How does a binder grip a surface that offers so few large hydrophobic side chains? At this site, a helix presents small alanines among mostly acidic residues, and beside it runs a strand with backbone groups available for hydrogen bonding. The site belongs to a nucleotide-binding universal stress protein of the UspA family, from Alphaproteobacteria, and our binder was a nanobody.

The target sequence, possibly a single domain of the protein: MYKNILVPVAPDHGAVIGNSMKAARALLAPGGTITVLTVIEAIPSYISQYLPQDQQDRNVAETEAQLAAEFAGQDGVGVLVKVGHAAQTILDVAEEAGHDCVVIASHRPGLQDYFLGSTAARVVRHAQCGVHVLR

The starting nanobody: QVQLVESGGGLVQAGGSLRLSCAASGSSFSSYFMGWYRQAPGKQRELVAAISSSGITVYADSVKGRFTLSRDNAKNTVYLQMNSLKPEDTAVYYCNVNGYTAYWGQGTQVTVSS

Backbone model:
Amino acid sequence: MYKNILVPVAPDHGAVIGNSMKAARALLAPGGTITVLTVIEAIPSYISQYLPQDQQDRNVAETEAQLAAEFAGQDGVGVLVKVGHAAQTILDVAEEAGHDCVVIASHRPGLQDYFLGSTAARVVRHAQCGVHVLR
Amino acid sequence: QVQLVESGGGLVQAGGSLRLSCAASGSSFSSYFMGWYRQAPGKQRELVAAISSSGITVYADSVKGRFTLSRDNAKNTVYLQMNSLKPEDTAVYYCNVNGYTAYWGQGTQVTVSS
């Protein structure tokens, strides 16, 4: 099984993450780790000029705190928040941290082309590790 | 492997103060998401205060103005100064360090009597 699993989730994931985590735990080798990743899109520069200078960092911090609370008390489950394009960031994190599997949901509550749909397709096409897609 | 050792909990009367500390062994945590969560009996574990990987401090609304989080990178230690304590602050307080994986402390009990 896998030693280092990446679980990308949308910022508004709701209950969908539960199924991804169940799959990740079933695939995980003893002593393995899971990283939950949320990717936040960058604030466009033409909008950011109207916001406090640290607004993006603040959005990241709040998301980190919420995810950490959601997985509180679960040893070996880390949370990571990155700013960038969803599919490319997932691929970059997987390579950078040496993840040997990405568990990604194809289903997205209320969104056709947001984060998990077209993102899952691109991750499957380009990942250098195992990919487990939840339908 | 990283280990987290929490201390500073105890019994205190309402209006009092406590300072929690969490010492981490292992590598430097200056760029990690770190903080304190608490859990009262029968409730879910909730955020108290955290410092982000970028250095932004986040507080739960219920503790803003009363609690102050600080980090001493030289000692790999995070402190939570808790002032003006209330009975509803009674809980087990857990230290957390987060990144590609997470570490949690064993918890330290804080009890605020009225």
């Amino acid at each position: 099984m896998y030693k280092n699993i990446l679980v990308p989730v949308a910022p508004d994931h709701g209950a969908v993450i539960g199924n991804s985590m169940k799959a990740a735990r079933a695939l995980l080798a003893p002593g393995g780790t899971i990283t939950v990743l949320t990717v936040i899109e960058a604030i466009p520069s033409y909008i950011s000029q109207y916001l406090p200078q640290d607004q993006q960092d603040r959005n990241v911090a709040e998301t980190e705190a919420q995810l950490a609370a959601e997985f509180a008390g679960q040893d070996g489950v880390g949370v990571l928040v990155k700013v960038g394009h969803a599919a490319q960031t997932i691929l970059d994190v997987a390579e950078e941290a040496g993840h040997d599997c990405v568990v990604i949901a194809s289903h997205r509550p209320g969104l056709q082309d947001y984060f998990l749909g077209s993102t899952a397709a691109r991750v499957v096409r380009h990942a250098q590790c195992g990919v487990h897609v939840l339908r | 492997q990283v280990q987290l050792v929490e201390s500073g909990g105890g019994l205190v009367q309402a209006g009092g103060s406590l300072r929690l500390s969490c010492a981490a062994s292992g590598s430097s945590f200056s760029s990690y998401f770190m903080g304190w969560y608490r859990q009262a009996p029968g409730k879910q574990r909730e955020l108290v205060a955290a410092i982000s990987s970028s250095g932004i401090t986040v507080y739960a609304d219920s503790v803003k103005g009363r609690f102050t989080l600080s980090r001493d990178n030289a000692k790999n230690t995070v402190y939570l100064q808790m002032n003006s304590l209330k009975p509803e602050d009674t809980a087990v307080y857990y230290c957390n360090v987060n990144g590609y994986t997470a570490y949690w402390g064993q918890g330290t009990q804080v009890t605020v009597s009225s």

All structures and outcomes here were computed, with effects judged by comparing predicted interfaces, and none was measured. Numbering runs sequentially along each chain, without an antibody scheme.

At the start, the nanobody's CDR2 loop and F33 of CDR1 lay along the helix, framework residues covered its far end, and CDR3 met the strand. Each trial made one or more swaps in the best design so far, which we will call the reference.

We began in CDR2 with S52Y, and predicted affinity decreased sharply. The serine had rested against the target's A61, whereas the tyrosine variant could not be placed reliably. An aromatic ring probably needed more room than there was so close to the helix.

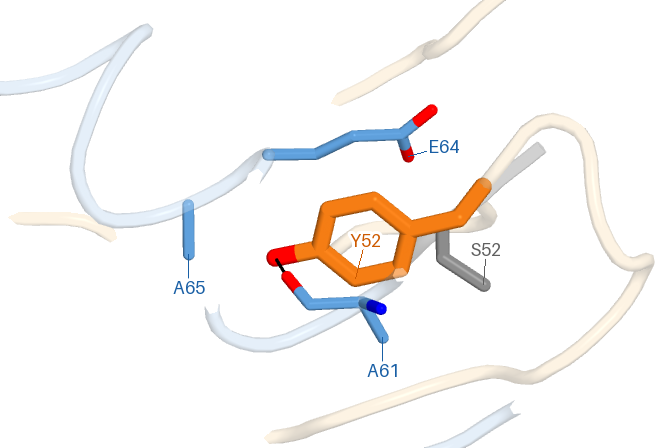
S52Y near target A61, E64 and A65, with the old side chain gray, the new one orange and target residues blue, as in all the close-ups. These views use one predicted model apiece and draw its polar contacts as dashes; some don't hold up in repeat predictions, and the text doesn't count them.

I56Q, in the same loop, ranked far lower than the reference. The isoleucine had lain across the target's D57, R58 and A61, and with glutamine the pose became uncertain. Charged residues have hydrocarbon stems, and a polar amide may have been a poor cover for those and the alanine.

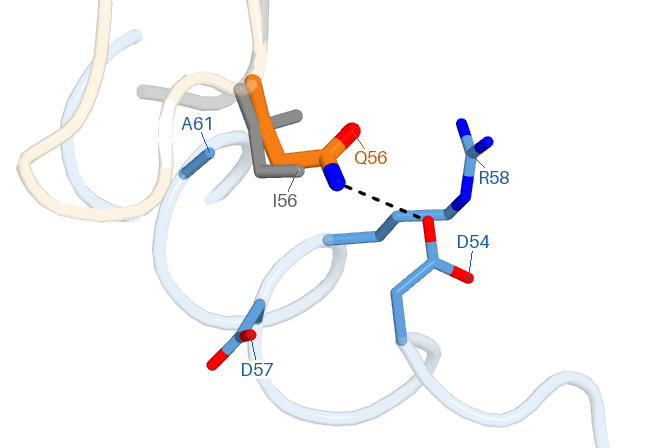
I56Q with target D54, D57, R58 and A61.

With S52I, predicted affinity again decreased steeply. No dependable arrangement replaced the serine's contact with target A61. Since both an aromatic and a branched aliphatic residue had fared badly, the likeliest reading was that this position needed something small.

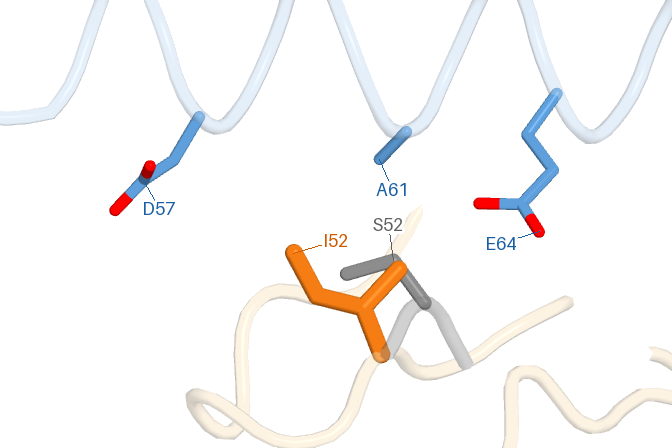
S52I beside target D57, A61 and E64.

The next trial combined F29L in CDR1 with T101R in CDR3, and it ranked higher. Neither residue at position 29 made steady contact with the target. T101 had only grazed target T33, G76, V77 and G78, while the arginine settled against T33, and the binder's V58 also gained contact with target E62. That firmer seating may have helped, but neither swap was tested alone. Both entered the reference.

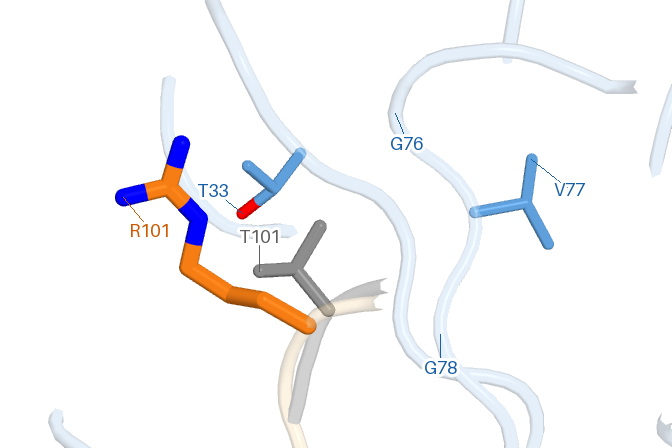
T101R with target T33, G76, V77 and G78.

For F33Y/N98I, the result was a large decrease in predicted affinity. F33 had leaned on target E64 and A65, and N98 in CDR3 had touched target V79 and hydrogen-bonded to its backbone. The variant had no trustworthy pose. Isoleucine cannot make a side-chain hydrogen bond, and tyrosine adds a hydroxyl that needs a partner, so either could have been responsible.

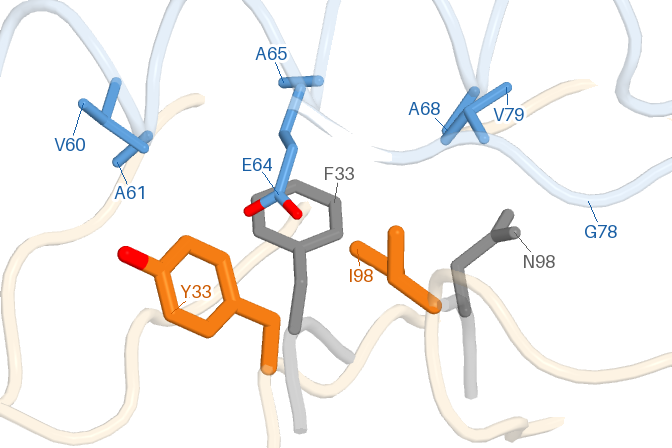
F33Y/N98I among target V60, A61, E64, A65, A68, G78 and V79.

Y100T, in CDR3, left predicted affinity essentially unchanged, so the reference stayed. The tyrosine had touched target L80 and A97 and hydrogen-bonded to E96. Threonine kept the A97 contact and this position's backbone hydrogen bond to target T35. Elsewhere, binder Y37 lost target A69, and binder V58 lost target E62. The large ring appeared to be dispensable.

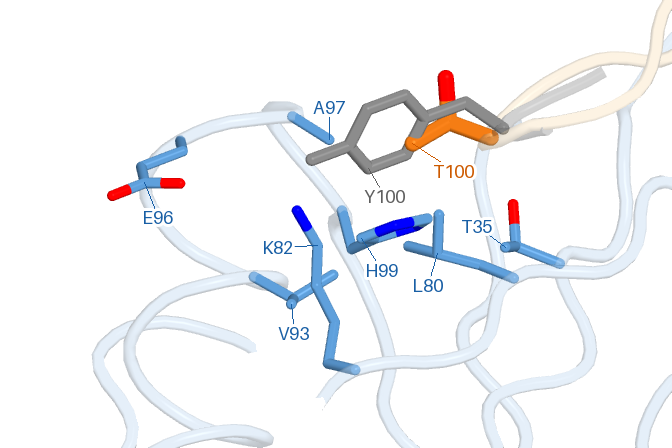
Y100T with target T35, L80, K82, V93, E96, A97 and H99.

Next came I56E/Y100L, which ranked much lower. In the reference, I56 covered target D54, D57, R58 and A61, while Y100 bonded to T35 and E96, but the variant's contacts could not be established. A carboxylate near two aspartates was a plausible cause, echoing the glutamine result, although the leucine may also have contributed.

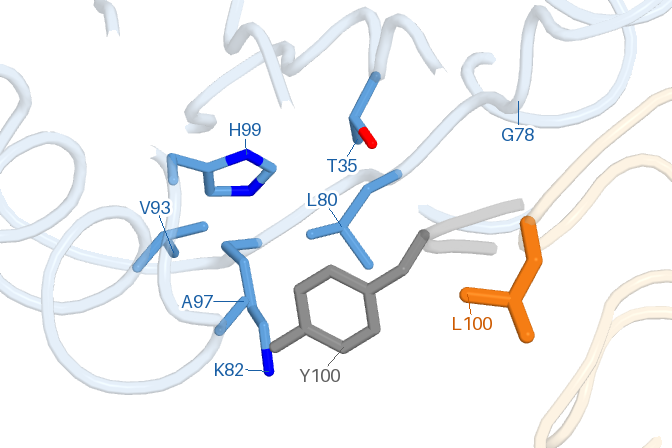
Y100L near target T35, G78, L80, K82, V93, A97 and H99.

Predicted affinity also decreased greatly with S52D/Y100R. The serine had been just brushing target A61 and E64, and the tyrosine had covered L80 and A97. No convincing complex emerged. Aspartate could have been repelled by E64, or arginine could have suited the nonpolar patch poorly, and this trial could not separate the two.

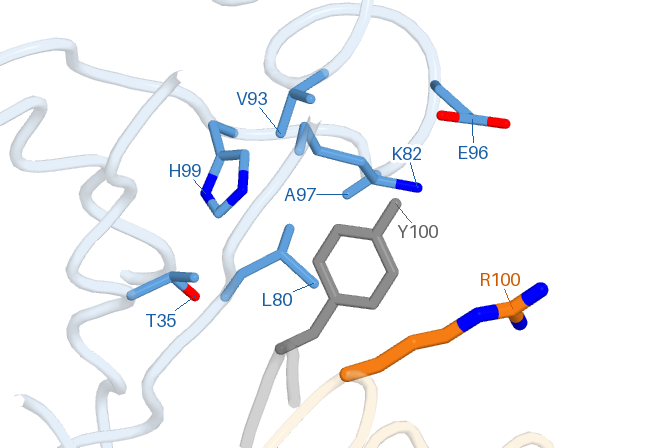
Y100R, laid onto the earlier design's pose, with target T35, L80, K82, V93, E96, A97 and H99.

We then came to Y100V, where predicted affinity increased. Like threonine, valine kept the backbone bond to target T35 and the contact with A97 while giving up L80 and E96. This time, however, the binder's Y37 and V58 held their helix contacts. Valine has nearly the shape of threonine, with a methyl in place of the hydroxyl, which suggested that a compact, wholly nonpolar group suited this spot. The swap joined the reference.

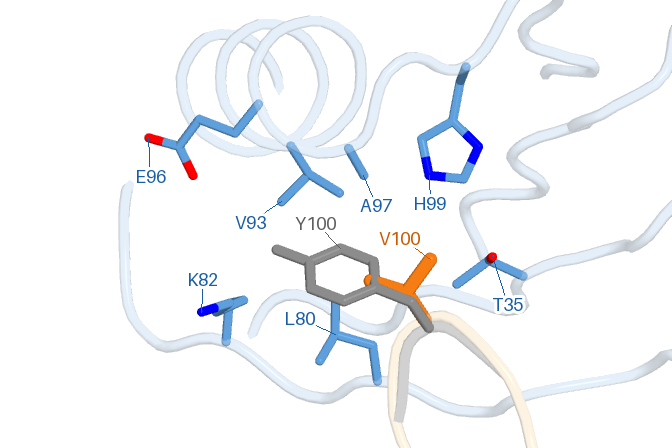
Y100V with target T35, L80, K82, V93, E96, A97 and H99.

V58E, in CDR2, ranked about level with the reference and was not kept. The valine had touched target A61, E62 and A65. Glutamate retained only A65 and brought its negative charge close to E62. In the framework, W104 lost target A72, but R45 gained a hydrogen bond to that residue's backbone and a salt bridge to target D75, and L47 reached target A69. These gains may have offset the repulsion.

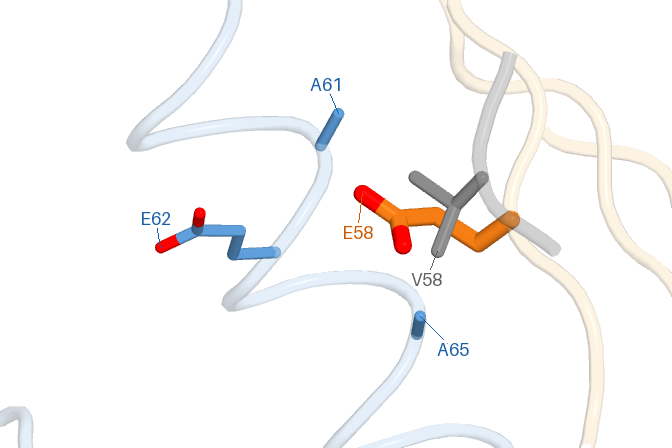
V58E beside target A61, E62 and A65.

F33L made no appreciable difference to predicted affinity, and the phenylalanine stayed. Leucine still lay against target E64 but lost A65, while the binder's R45 picked up target G73. Apparently a nonpolar side chain could serve here without being aromatic.

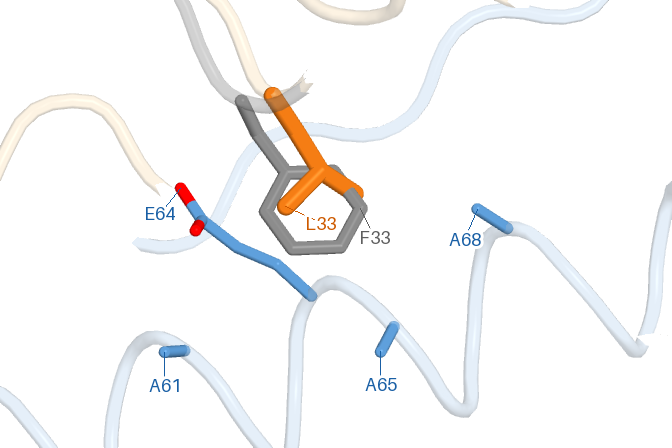
F33L with target A61, E64, A65 and A68.

With A102L in CDR3, the ranking hardly moved, and the reference stood. Alanine had skimmed target V77 and G78, and leucine pressed against both, as well as G76. The binder's R45 bonded to target A72 and D75, and its L47 met target A69. However, binder Y37 lost target A68, and the backbone bonds from binder G99 to target V79 and from binder V100 to target T35 disappeared. The added bulk seemed to trade strand pairing for other contacts.

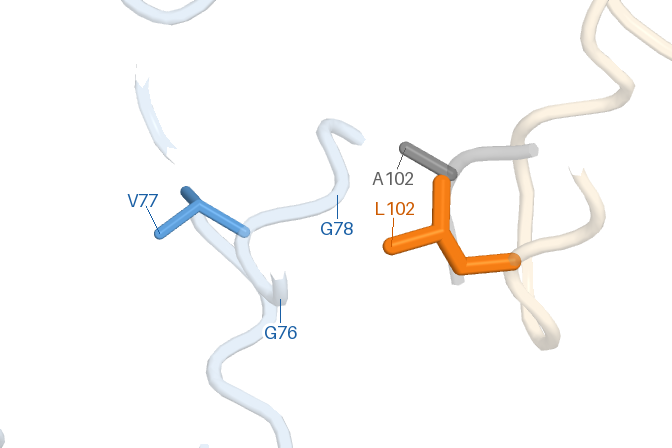
A102L against target G76, V77 and G78.

The pair F33R/G99L ranked far lower. F33 had covered target E64 and A65, and G99 in CDR3 had paired backbone to backbone with target V79. With both replaced, the binder's placement was unresolved. A charge at position 33 or a side chain crowding the strand could each account for that.

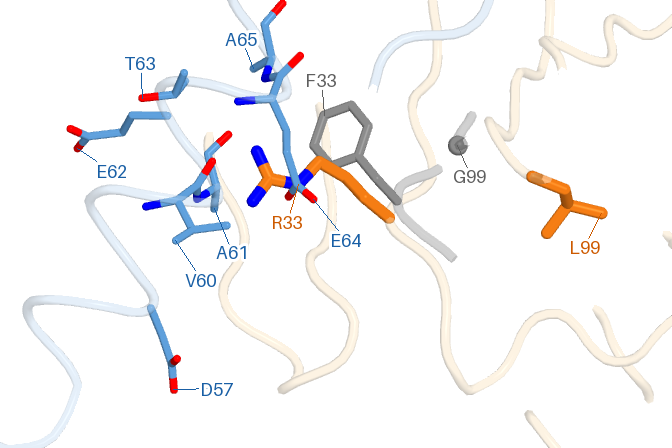
F33R/G99L, laid onto the earlier design's pose, with target D57, V60, A61, E62, T63, E64 and A65.

F33K on its own decreased predicted affinity by a wide margin. Lysine touched target E64 and hydrogen-bonded to its backbone, but formed no salt bridge and lost A65. Leucine had lost A65 without penalty, so the cost more likely came from partly burying a charge where a nonpolar group had been.

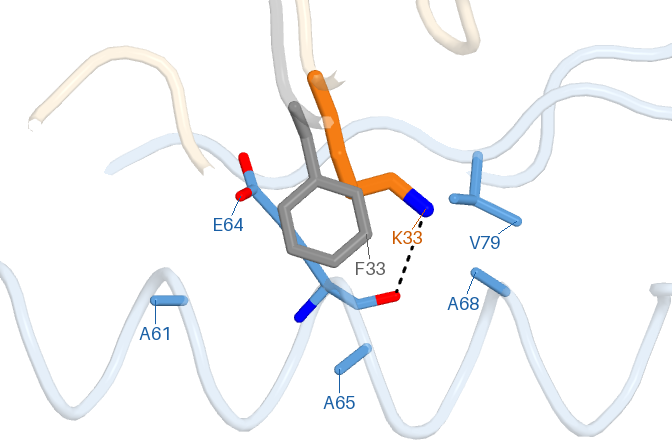
F33K with target A61, E64, A65, A68 and V79.

Back in CDR2, S54K/I56V increased predicted affinity and became the reference. The serine had simply touched target D57, and lysine added a salt bridge to it. Valine gave up the isoleucine's contact with target D54 but still covered D57, R58 and A61. Meanwhile, binder F33 exchanged target A65 for V79, and binder V100 gained target L80. The salt bridge was an attractive explanation, although neither swap was isolated.

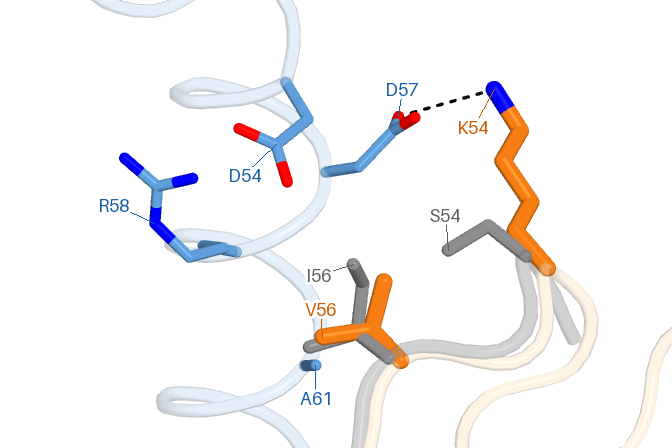
S54K/I56V with target D54, D57, R58 and A61.

That design, carrying F29L/S54K/I56V/Y100V/T101R, was the best overall. It ranked far higher than the starting nanobody, and its interface was predicted with confidence.

Its sequence: QVQLVESGGGLVQAGGSLRLSCAASGSSLSSYFMGWYRQAPGKQRELVAAISSKGVTVYADSVKGRFTLSRDNAKNTVYLQMNSLKPEDTAVYYCNVNGVRAYWGQGTQVTVSS

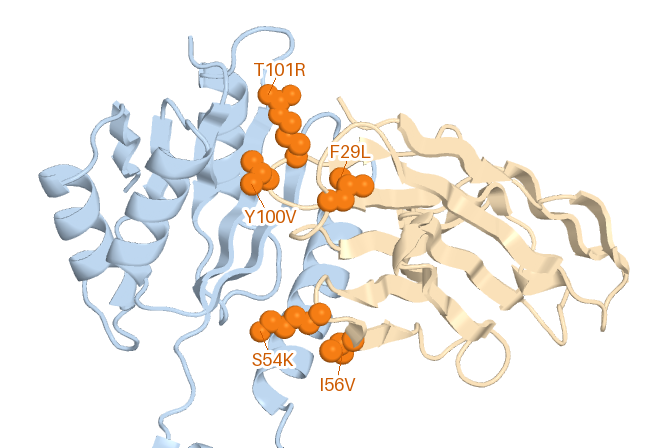
The whole final complex, with the target pale blue, the binder pale orange and side chains that differ from the start as orange spheres.

So what does this target want from a binder? Along the helix, the predictions favored a small serine at binder position 52, facing target A61, and nonpolar side chains at 33 and 56. They also favored a lysine at 54, within reach of target D57, at least together with valine at 56. The binder's V58, Y37, L47, R45 and W104 extended the contact from target A61 to A72.

At the strand, the favored arrangement kept binder N98 and G99 bonded to the backbone of target V79. A compact, nonpolar valine at 100 bonded through its backbone to target T35 and lay against L80 and A97. Arginine at 101 was favored only as tested, alongside leucine at 29.

The predictions argued against bulk at 52, glutamine at 56 and lysine at 33. Less certainly, since these swaps came in pairs, they discouraged acids at 52 and 56 and the replacement of N98 or G99. On this acidic helix, a positive charge appeared to help only where it could reach a carboxylate without displacing nonpolar contact.